# Side-chain changes in a minibinder for a ribonuclease H1 N-terminal domain-containing protein from Boletus edulis BED1

Target sequence: MPVVTAPPVPTLLDSPVTTVKVNGQTIYRKTYKGTDFDVPKEDSEGPFYVITKGYRIGIIDNWGVASDAVTGVSGAVFCKVDTMEAALAKMLRAIDSKAAKVLEKK

Starting binder, 75 residues: SAEKKRLKIKLFIGMNKQDVEELRANGKSADKLEALIKEYEEQLKNADSEAELQKLLNEATKELDKEAAAEKKKN

Co-folded model of the target and the binder:
Amino acid sequence: MPVVTAPPVPTLLDSPVTTVKVNGQTIYRKTYKGTDFDVPKEDSEGPFYVITKGYRIGIIDNWGVASDAVTGVSGAVFCKVDTMEAALAKMLRAIDSKAAKVLEKK
Amino acid sequence: SAEKKRLKIKLFIGMNKQDVEELRANGKSADKLEALIKEYEEQLKNADSEAELQKLLNEATKELDKEAAAEKKKN
Repeated sequence: MPVVTAPPVPTLLDSPVTTVKVNGQTIYRKTYKGTDFDVPKEDSEGPFYVITKGYRIGIIDNWGVASDAVTGVSGAVFCKVDTMEAALAKMLRAIDSKAAKVLEKK
Repeated sequence: SAEKKRLKIKLFIGMNKQDVEELRANGKSADKLEALIKEYEEQLKNADSEAELQKLLNEATKELDKEAAAEKKKN
């Protein structure tokens, strides 16, 4: 009987964040299985831009910030979702399947 | 740069046009969202300076996402 490992979305929602400033903008980050990814403030109402391949990976609720990670980069993978739970599920599944990748700046 | 800001605005508009297509494919009206998209496309054509483009980017990202979310919440 195979054991299915589901991403721990509720646990990760409660985990500590770090703060990073990029071009004068504040970014919060979490870590899952050694992979860092961006997260919005905990009370964000969305929409959520989930970037699984780009200059940064993670969940960003501002297109001005998200577009910096995907504009002008070949192979960017991103989508828009409506809830933080869906965003985390997508991000964690991408990390688990090794589809999440920080692309090199040119 | 102004060129990069135009690209960011065009990408954002493109995502919202996909929302229009998705809504209509699901049998929903997207006329308000489409009208707003066309408004911002016209403003993009008329914006020339980096400052104008930055203001347009800020306004469009706020208003289009708000309208798209409102349309998606409808039954």

The binder meets the target through its first and third helices. The site includes the target's helical residues W63, S67 and D68, strand residues Y49, F78 and K80, and loop residues P47 and T71. From helix 1, binder residues L7, L11, F12 and M15 supply nonpolar contacts, while K8 and D19 form salt bridges. Helix 3 contributes T61 and D65.

All structures and binding changes described here come from a prediction model, not from laboratory measurement. Each variant is compared with the parent, the best design up to that point.

## K8Y

The first change puts tyrosine in place of K8 in binder helix 1. The lysine lies against the target's S67, forms a salt bridge with D68 and hydrogen-bonds through its backbone to W63. Predicted affinity falls sharply, and the model cannot place the variant reliably. Losing the positive charge beside D68 is a plausible cause, and the rigid ring may also fit poorly.

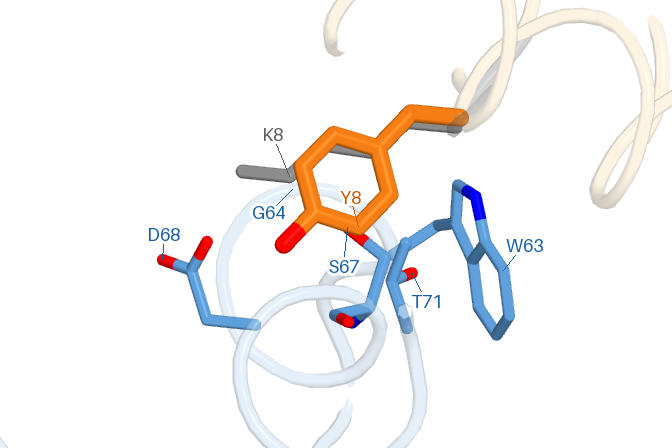
K8Y laid onto the parent's pose near target W63, S67, D68 and T71, with the old side chain gray, the new one orange and target residues blue. Dashes in these pictures mark polar contacts in a single prediction; the text goes by what most predictions agree on, which may be fewer bonds.

## F12Q

Binder F12, a turn further along helix 1, rests against the target's Y49 and W63. With glutamine here, the design is much less likely to bind, by the model. No dependable complex emerges, but a flexible polar amide is probably a poor substitute for a phenyl ring between aromatic neighbours.

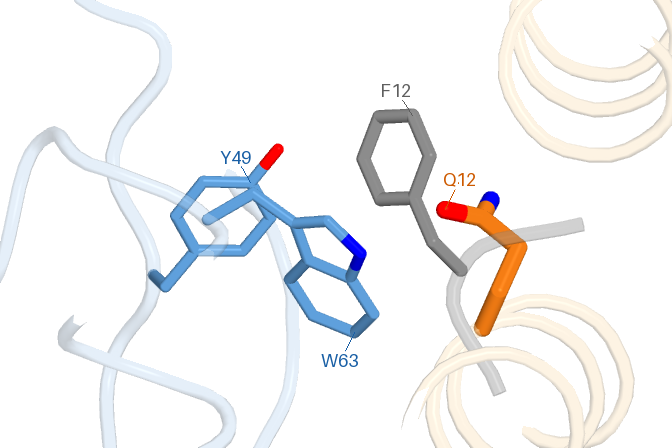
F12Q with target Y49 and W63.

## D19T

This variant substitutes threonine for binder D19, the helix 1 residue that pairs with the target's K80. Predicted affinity is essentially unchanged. T19 makes no lasting contact with the target, which suggests that the salt bridge contributes little.

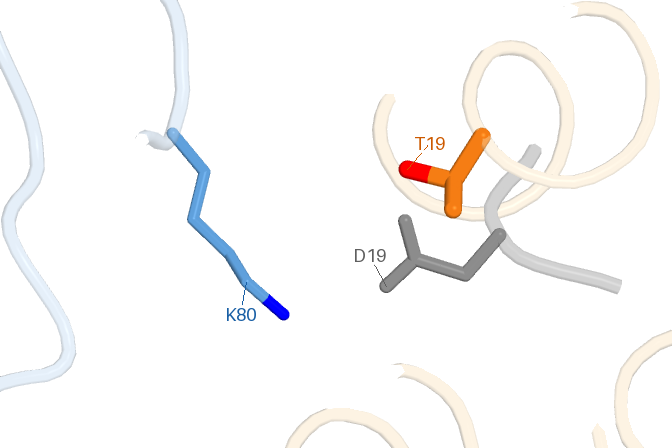
D19T with target K80.

## K8H

Histidine now replaces binder K8, the partner of the target's W63, S67 and D68. Predicted affinity falls, though less steeply than with tyrosine, and the binding geometry is again uncertain. Histidine is shorter than lysine and mostly neutral, so it is unlikely to reproduce the ion pair with D68.

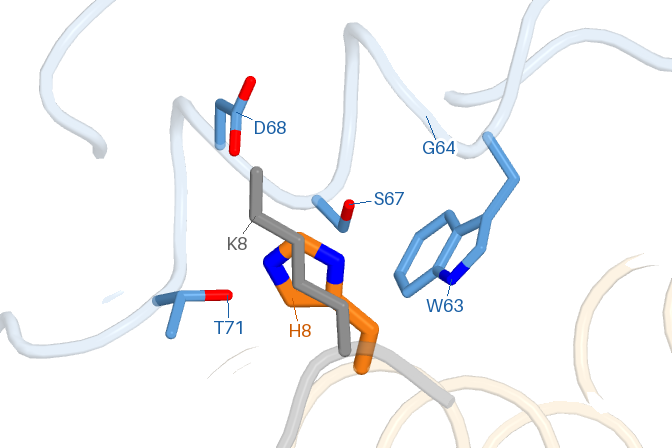
K8H with target W63, G64, S67, D68 and T71.

## D19A

Binder D19, still paired with the target's K80, is trimmed to alanine. By the model, this variant is about as likely to bind as the parent. Like threonine, alanine has no stable target contact, reinforcing the inference that this salt bridge is dispensable. The parent keeps D19.

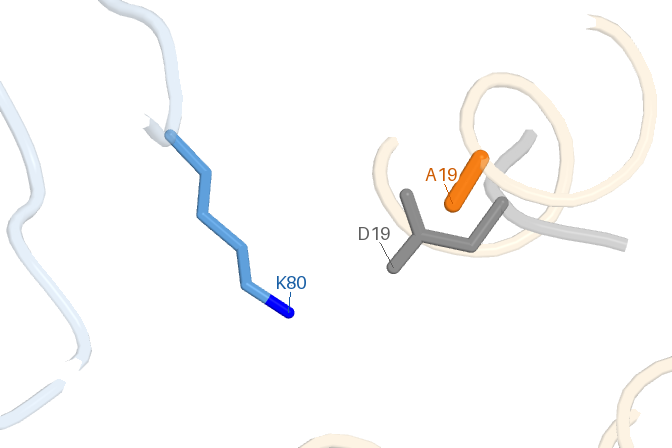
D19A with target K80.

## D65N

In helix 3, binder D65 touches the target's P47, hydrogen-bonds to Y49 and forms a salt bridge with K80. When it becomes asparagine, predicted affinity rises, and the variant becomes the parent.

N65 keeps the P47 and Y49 contacts and now meets K80 through a hydrogen bond. A neutral amide may suit this spot because it offers polar partners to the target without the cost of partly burying a carboxylate.

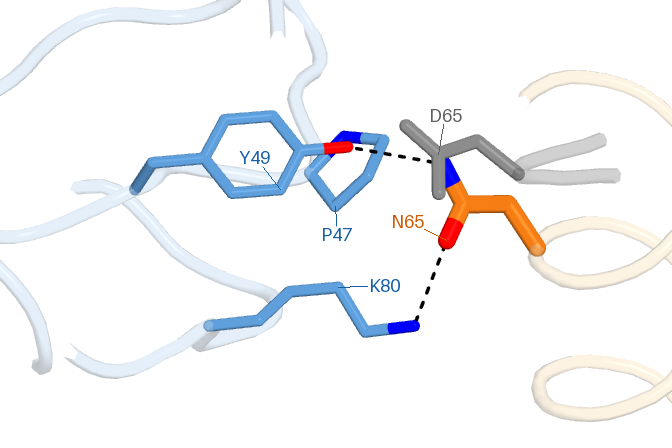
D65N with target P47, Y49 and K80.

## N65V

Valine replaces the newly adopted binder N65, which contacts the target's P47 and hydrogen-bonds to Y49 and K80. The variant is less likely to bind, by the model. V65 still touches P47 but cannot make side-chain hydrogen bonds. Removing the charge is therefore not enough: the position appears to want polar groups, as both aspartate and asparagine provide.

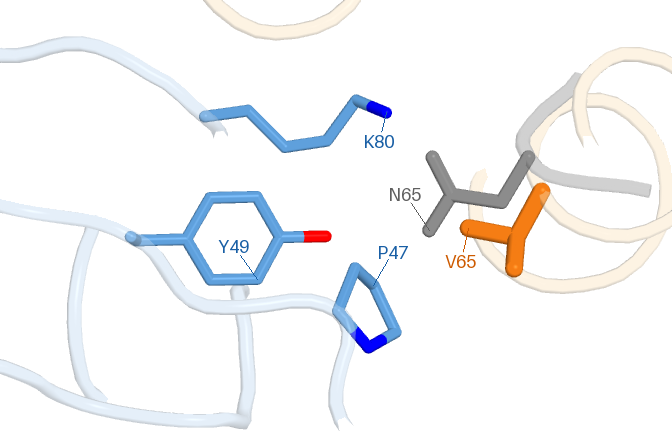
N65V with target P47, Y49 and K80.

## K4R and D19Y

This variant alters both ends of the contact surface of helix 1. Binder K4, which only grazes the target's T71, becomes arginine, and D19, the partner of K80, becomes tyrosine. Predicted affinity rises, and both changes are carried forward.

R4 forms a salt bridge with the target's D68 and lies against T71. Y19 contacts K80 and D82 and hydrogen-bonds to the latter. Elsewhere, binder M15 gains contact with the target's C79, and binder K72 trades its salt bridge with D82 for a hydrogen bond to that residue's backbone. The larger side chains plausibly extend the interface at both ends, but neither change is tested alone, so the gain belongs to the pair.

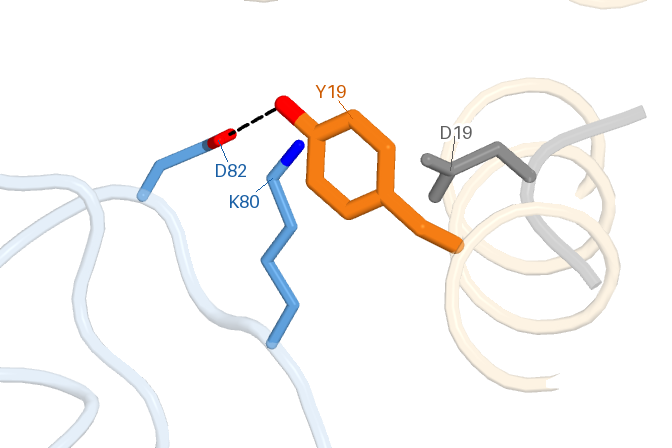
D19Y with target K80 and D82.

## K8F

In the current parent, binder K8 touches the target's T71 as well as W63, S67 and D68. Exchanging it for phenylalanine makes predicted affinity drop steeply, with no trustworthy pose to inspect. A purely nonpolar ring offers nothing to the carboxylate of D68, which fits the earlier losses at this position.

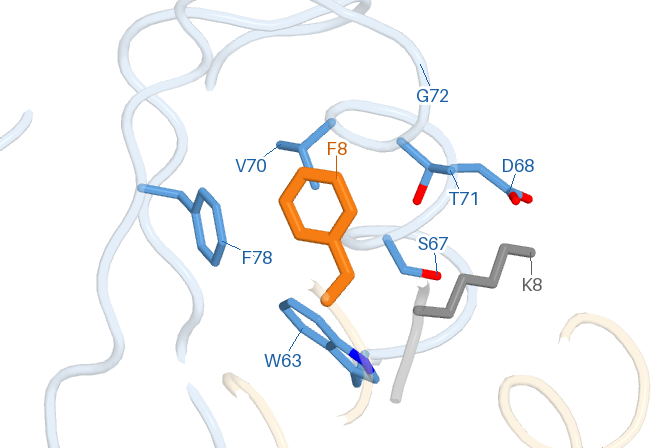
K8F with target W63, S67, D68, V70, T71, G72 and F78.

## F12H

Here histidine takes over from binder F12 against the target's Y49 and W63. The model rates binding as far less likely. H12 retains contact with both rings and even adds a hydrogen bond to Y49, but binder L11 loses the target's V70, and Y19 no longer lies against K80. The smaller, more polar ring may seat helix 1 less well, and the new hydrogen bond does not compensate.

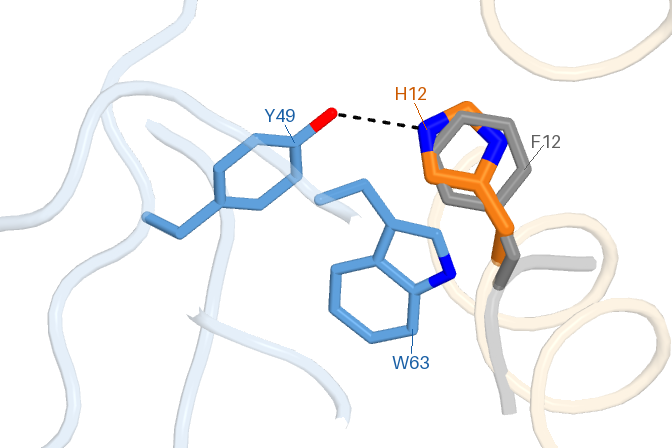
F12H with target Y49 and W63.

## K8S

Serine shortens binder K8, which spans the target's S67, T71 and D68 and bonds through its backbone to W63. Predicted affinity falls a long way.

S8 preserves that backbone bond and makes hydrogen bonds to W63 and S67, but it has no contact with D68. Binder R4 loses its salt bridge to D68 as well. Since a small residue fares poorly just as the rings do, crowding cannot be the whole explanation. What all these replacements lack is the reach and positive charge of lysine.

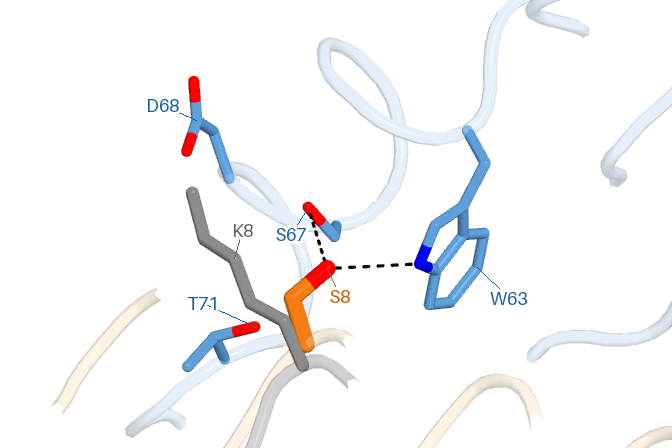
K8S with target W63, S67, D68 and T71.

## L11I

Binder L11 sits in helix 1 among the target's W63, V70, T71 and F78. Its isomer isoleucine leaves the design much less likely to bind, by the model. I11 keeps W63 and F78 but loses V70 and T71, while binder M15 and Y19 both stop packing against the target's K80. Moving the branch closer to the backbone probably spoils the fit, so shape seems to matter here as well as hydrophobicity.

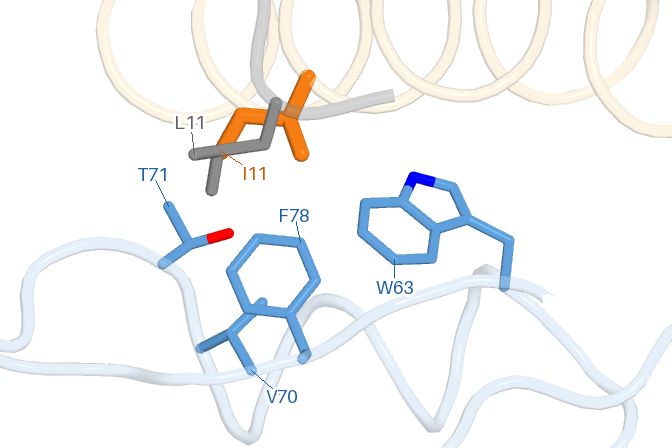
L11I with target W63, V70, T71 and F78.

## L57N

Binder L57, in helix 3, only brushes the target's W63. Changing it to asparagine leaves predicted affinity about level. N57 is equally marginal, and although the backbone hydrogen bond from binder K8 to W63 disappears, there is no evident penalty. The position probably lies too far toward the rim to matter much, and the parent retains leucine.

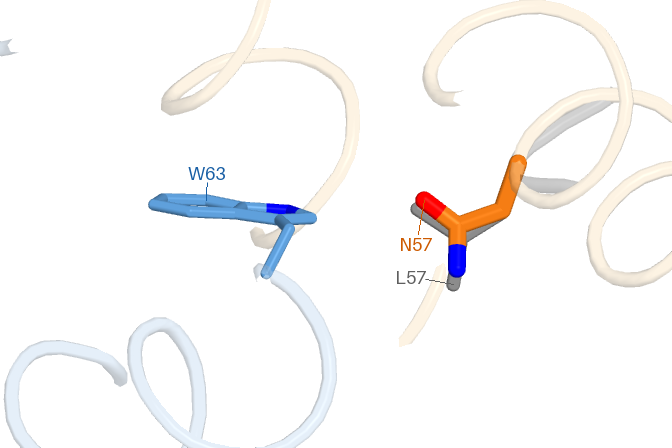
L57N with target W63.

## F12V and Y19W

Binder F12, against the target's Y49 and W63, becomes valine, while Y19, against K80 and D82, becomes tryptophan. Predicted affinity falls heavily, and the model finds no convincing arrangement of the complex. The other results at position 12 make valine a likely contributor, but the changes are not separated, so the effect of tryptophan remains unknown.

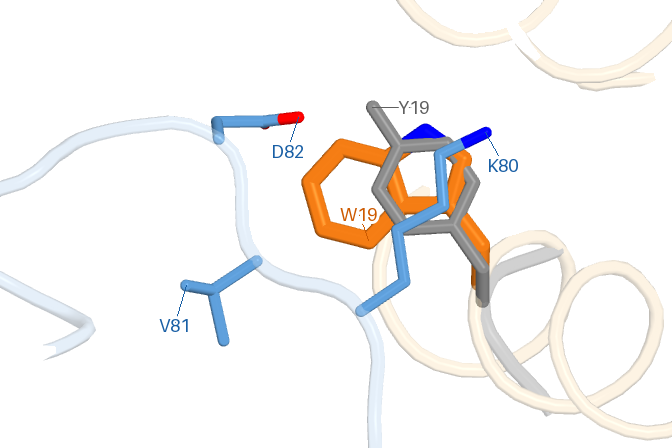
Y19W laid onto the parent's pose, with target K80, V81 and D82.

## K8Y in the current parent

Tyrosine again replaces binder K8 beside the target's W63, S67, D68 and T71, now in a design carrying R4, Y19 and N65. By the model, the variant is far less likely to bind, and its placement is once more unreliable. Having R4 available to pair with D68 apparently does not make the lysine expendable.

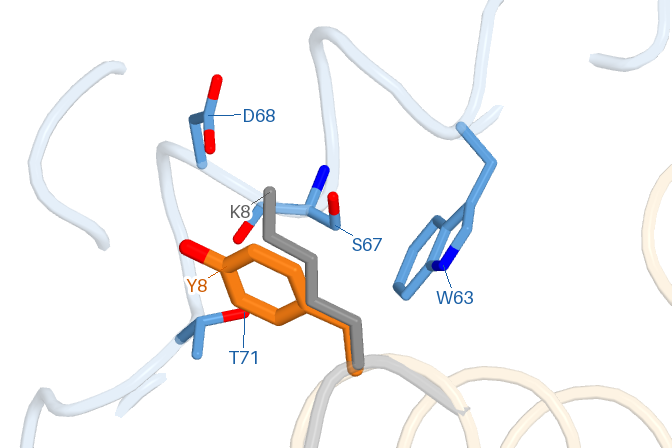
K8Y laid onto the parent's pose, with target W63, S67, D68 and T71.

## F12A

Alanine removes the ring with which binder F12 meets the target's Y49 and W63. The result is a large fall in predicted affinity. A12 still touches W63 but cannot reach Y49. Together with the glutamine and histidine variants, this suggests that the position needs both size and nonpolar character.

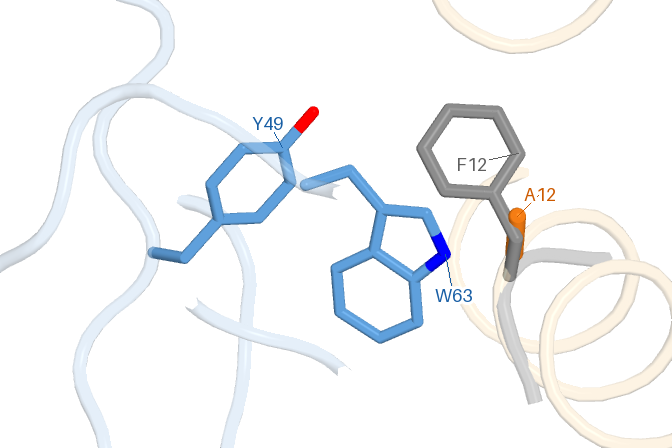
F12A with target Y49 and W63.

## T61E

Binder T61, in helix 3, leans on the target's W63. With glutamate in its place, the design is more likely to bind, by the model, and becomes the parent.

E61 maintains the packing against W63 and adds hydrogen bonds to the target's Y49 and to the backbone of W63. The longer side chain seems to reach polar groups that threonine cannot, anchoring helix 3 to the same aromatic residues that F12 contacts from helix 1.

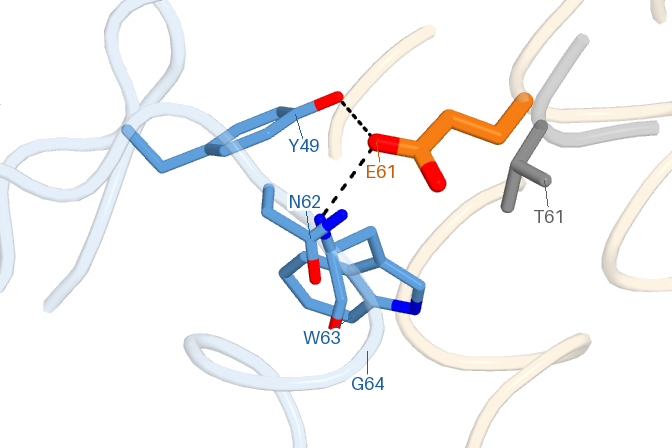
T61E with target Y49, N62, W63 and G64.

## F12H and A60S

Histidine at binder position 12, where phenylalanine meets the target's Y49 and W63, is combined with serine in place of A60, a helix 3 residue with no persistent target contact. Predicted affinity falls sharply, and no well-defined complex is obtained. F12H alone caused a large loss in the previous parent and could account for this one. Serine does not rescue it, and its own effect is unresolved.

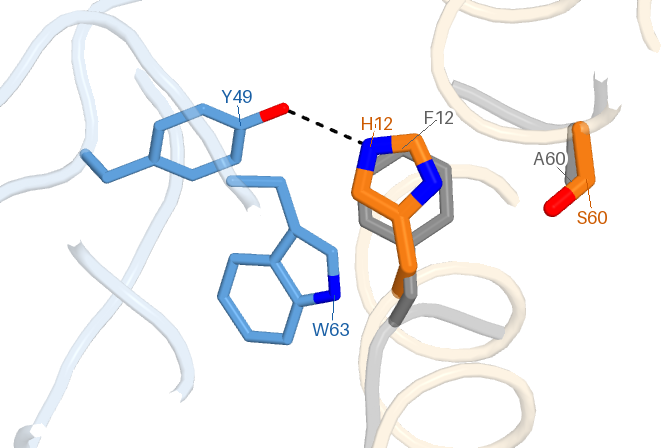
F12H and A60S with target Y49 and W63.

## The resulting design

The best design carries K4R, D19Y, T61E and D65N. Its predicted affinity is far above that of the starting binder, and the model is confident in its interface.

Final binder: SAERKRLKIKLFIGMNKQYVEELRANGKSADKLEALIKEYEEQLKNADSEAELQKLLNEAEKELNKEAAAEKKKN

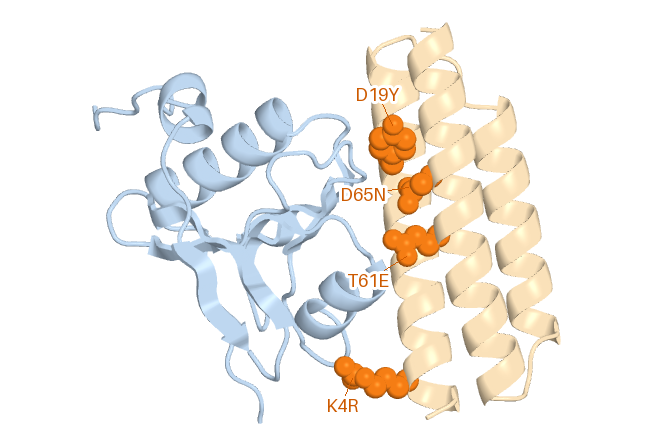
The final complex, with the target pale blue, the binder pale orange and side chains that differ from the start shown as orange spheres.

## What the target wants from a binder

The predictions favor a closely fitted nonpolar centre on helix 1, laid across the target's Y49, W63, V70, T71 and F78. They call for leucine at binder position 11 and phenylalanine at 12, flanked by L7 and M15, which contact the target but are not varied here. Beside this centre, position 8 needs a long, positively charged side chain directed at the target's D68, a role that lysine fills.

Around the centre, the model prefers polar groups that reach their partners: glutamate at binder position 61 for the target's Y49 and the W63 backbone, and asparagine at 65 for Y49 and K80. R4 near D68 and Y19 near K80 and D82 are favored as a pair. Salt bridges to K80 appear unnecessary, and position 57 tolerates a polar replacement.

The changes to avoid, on these predictions, are rings or short neutral residues at binder position 8, the β-branched isoleucine at 11, smaller or more polar residues at 12, and a side chain unable to hydrogen-bond at 65.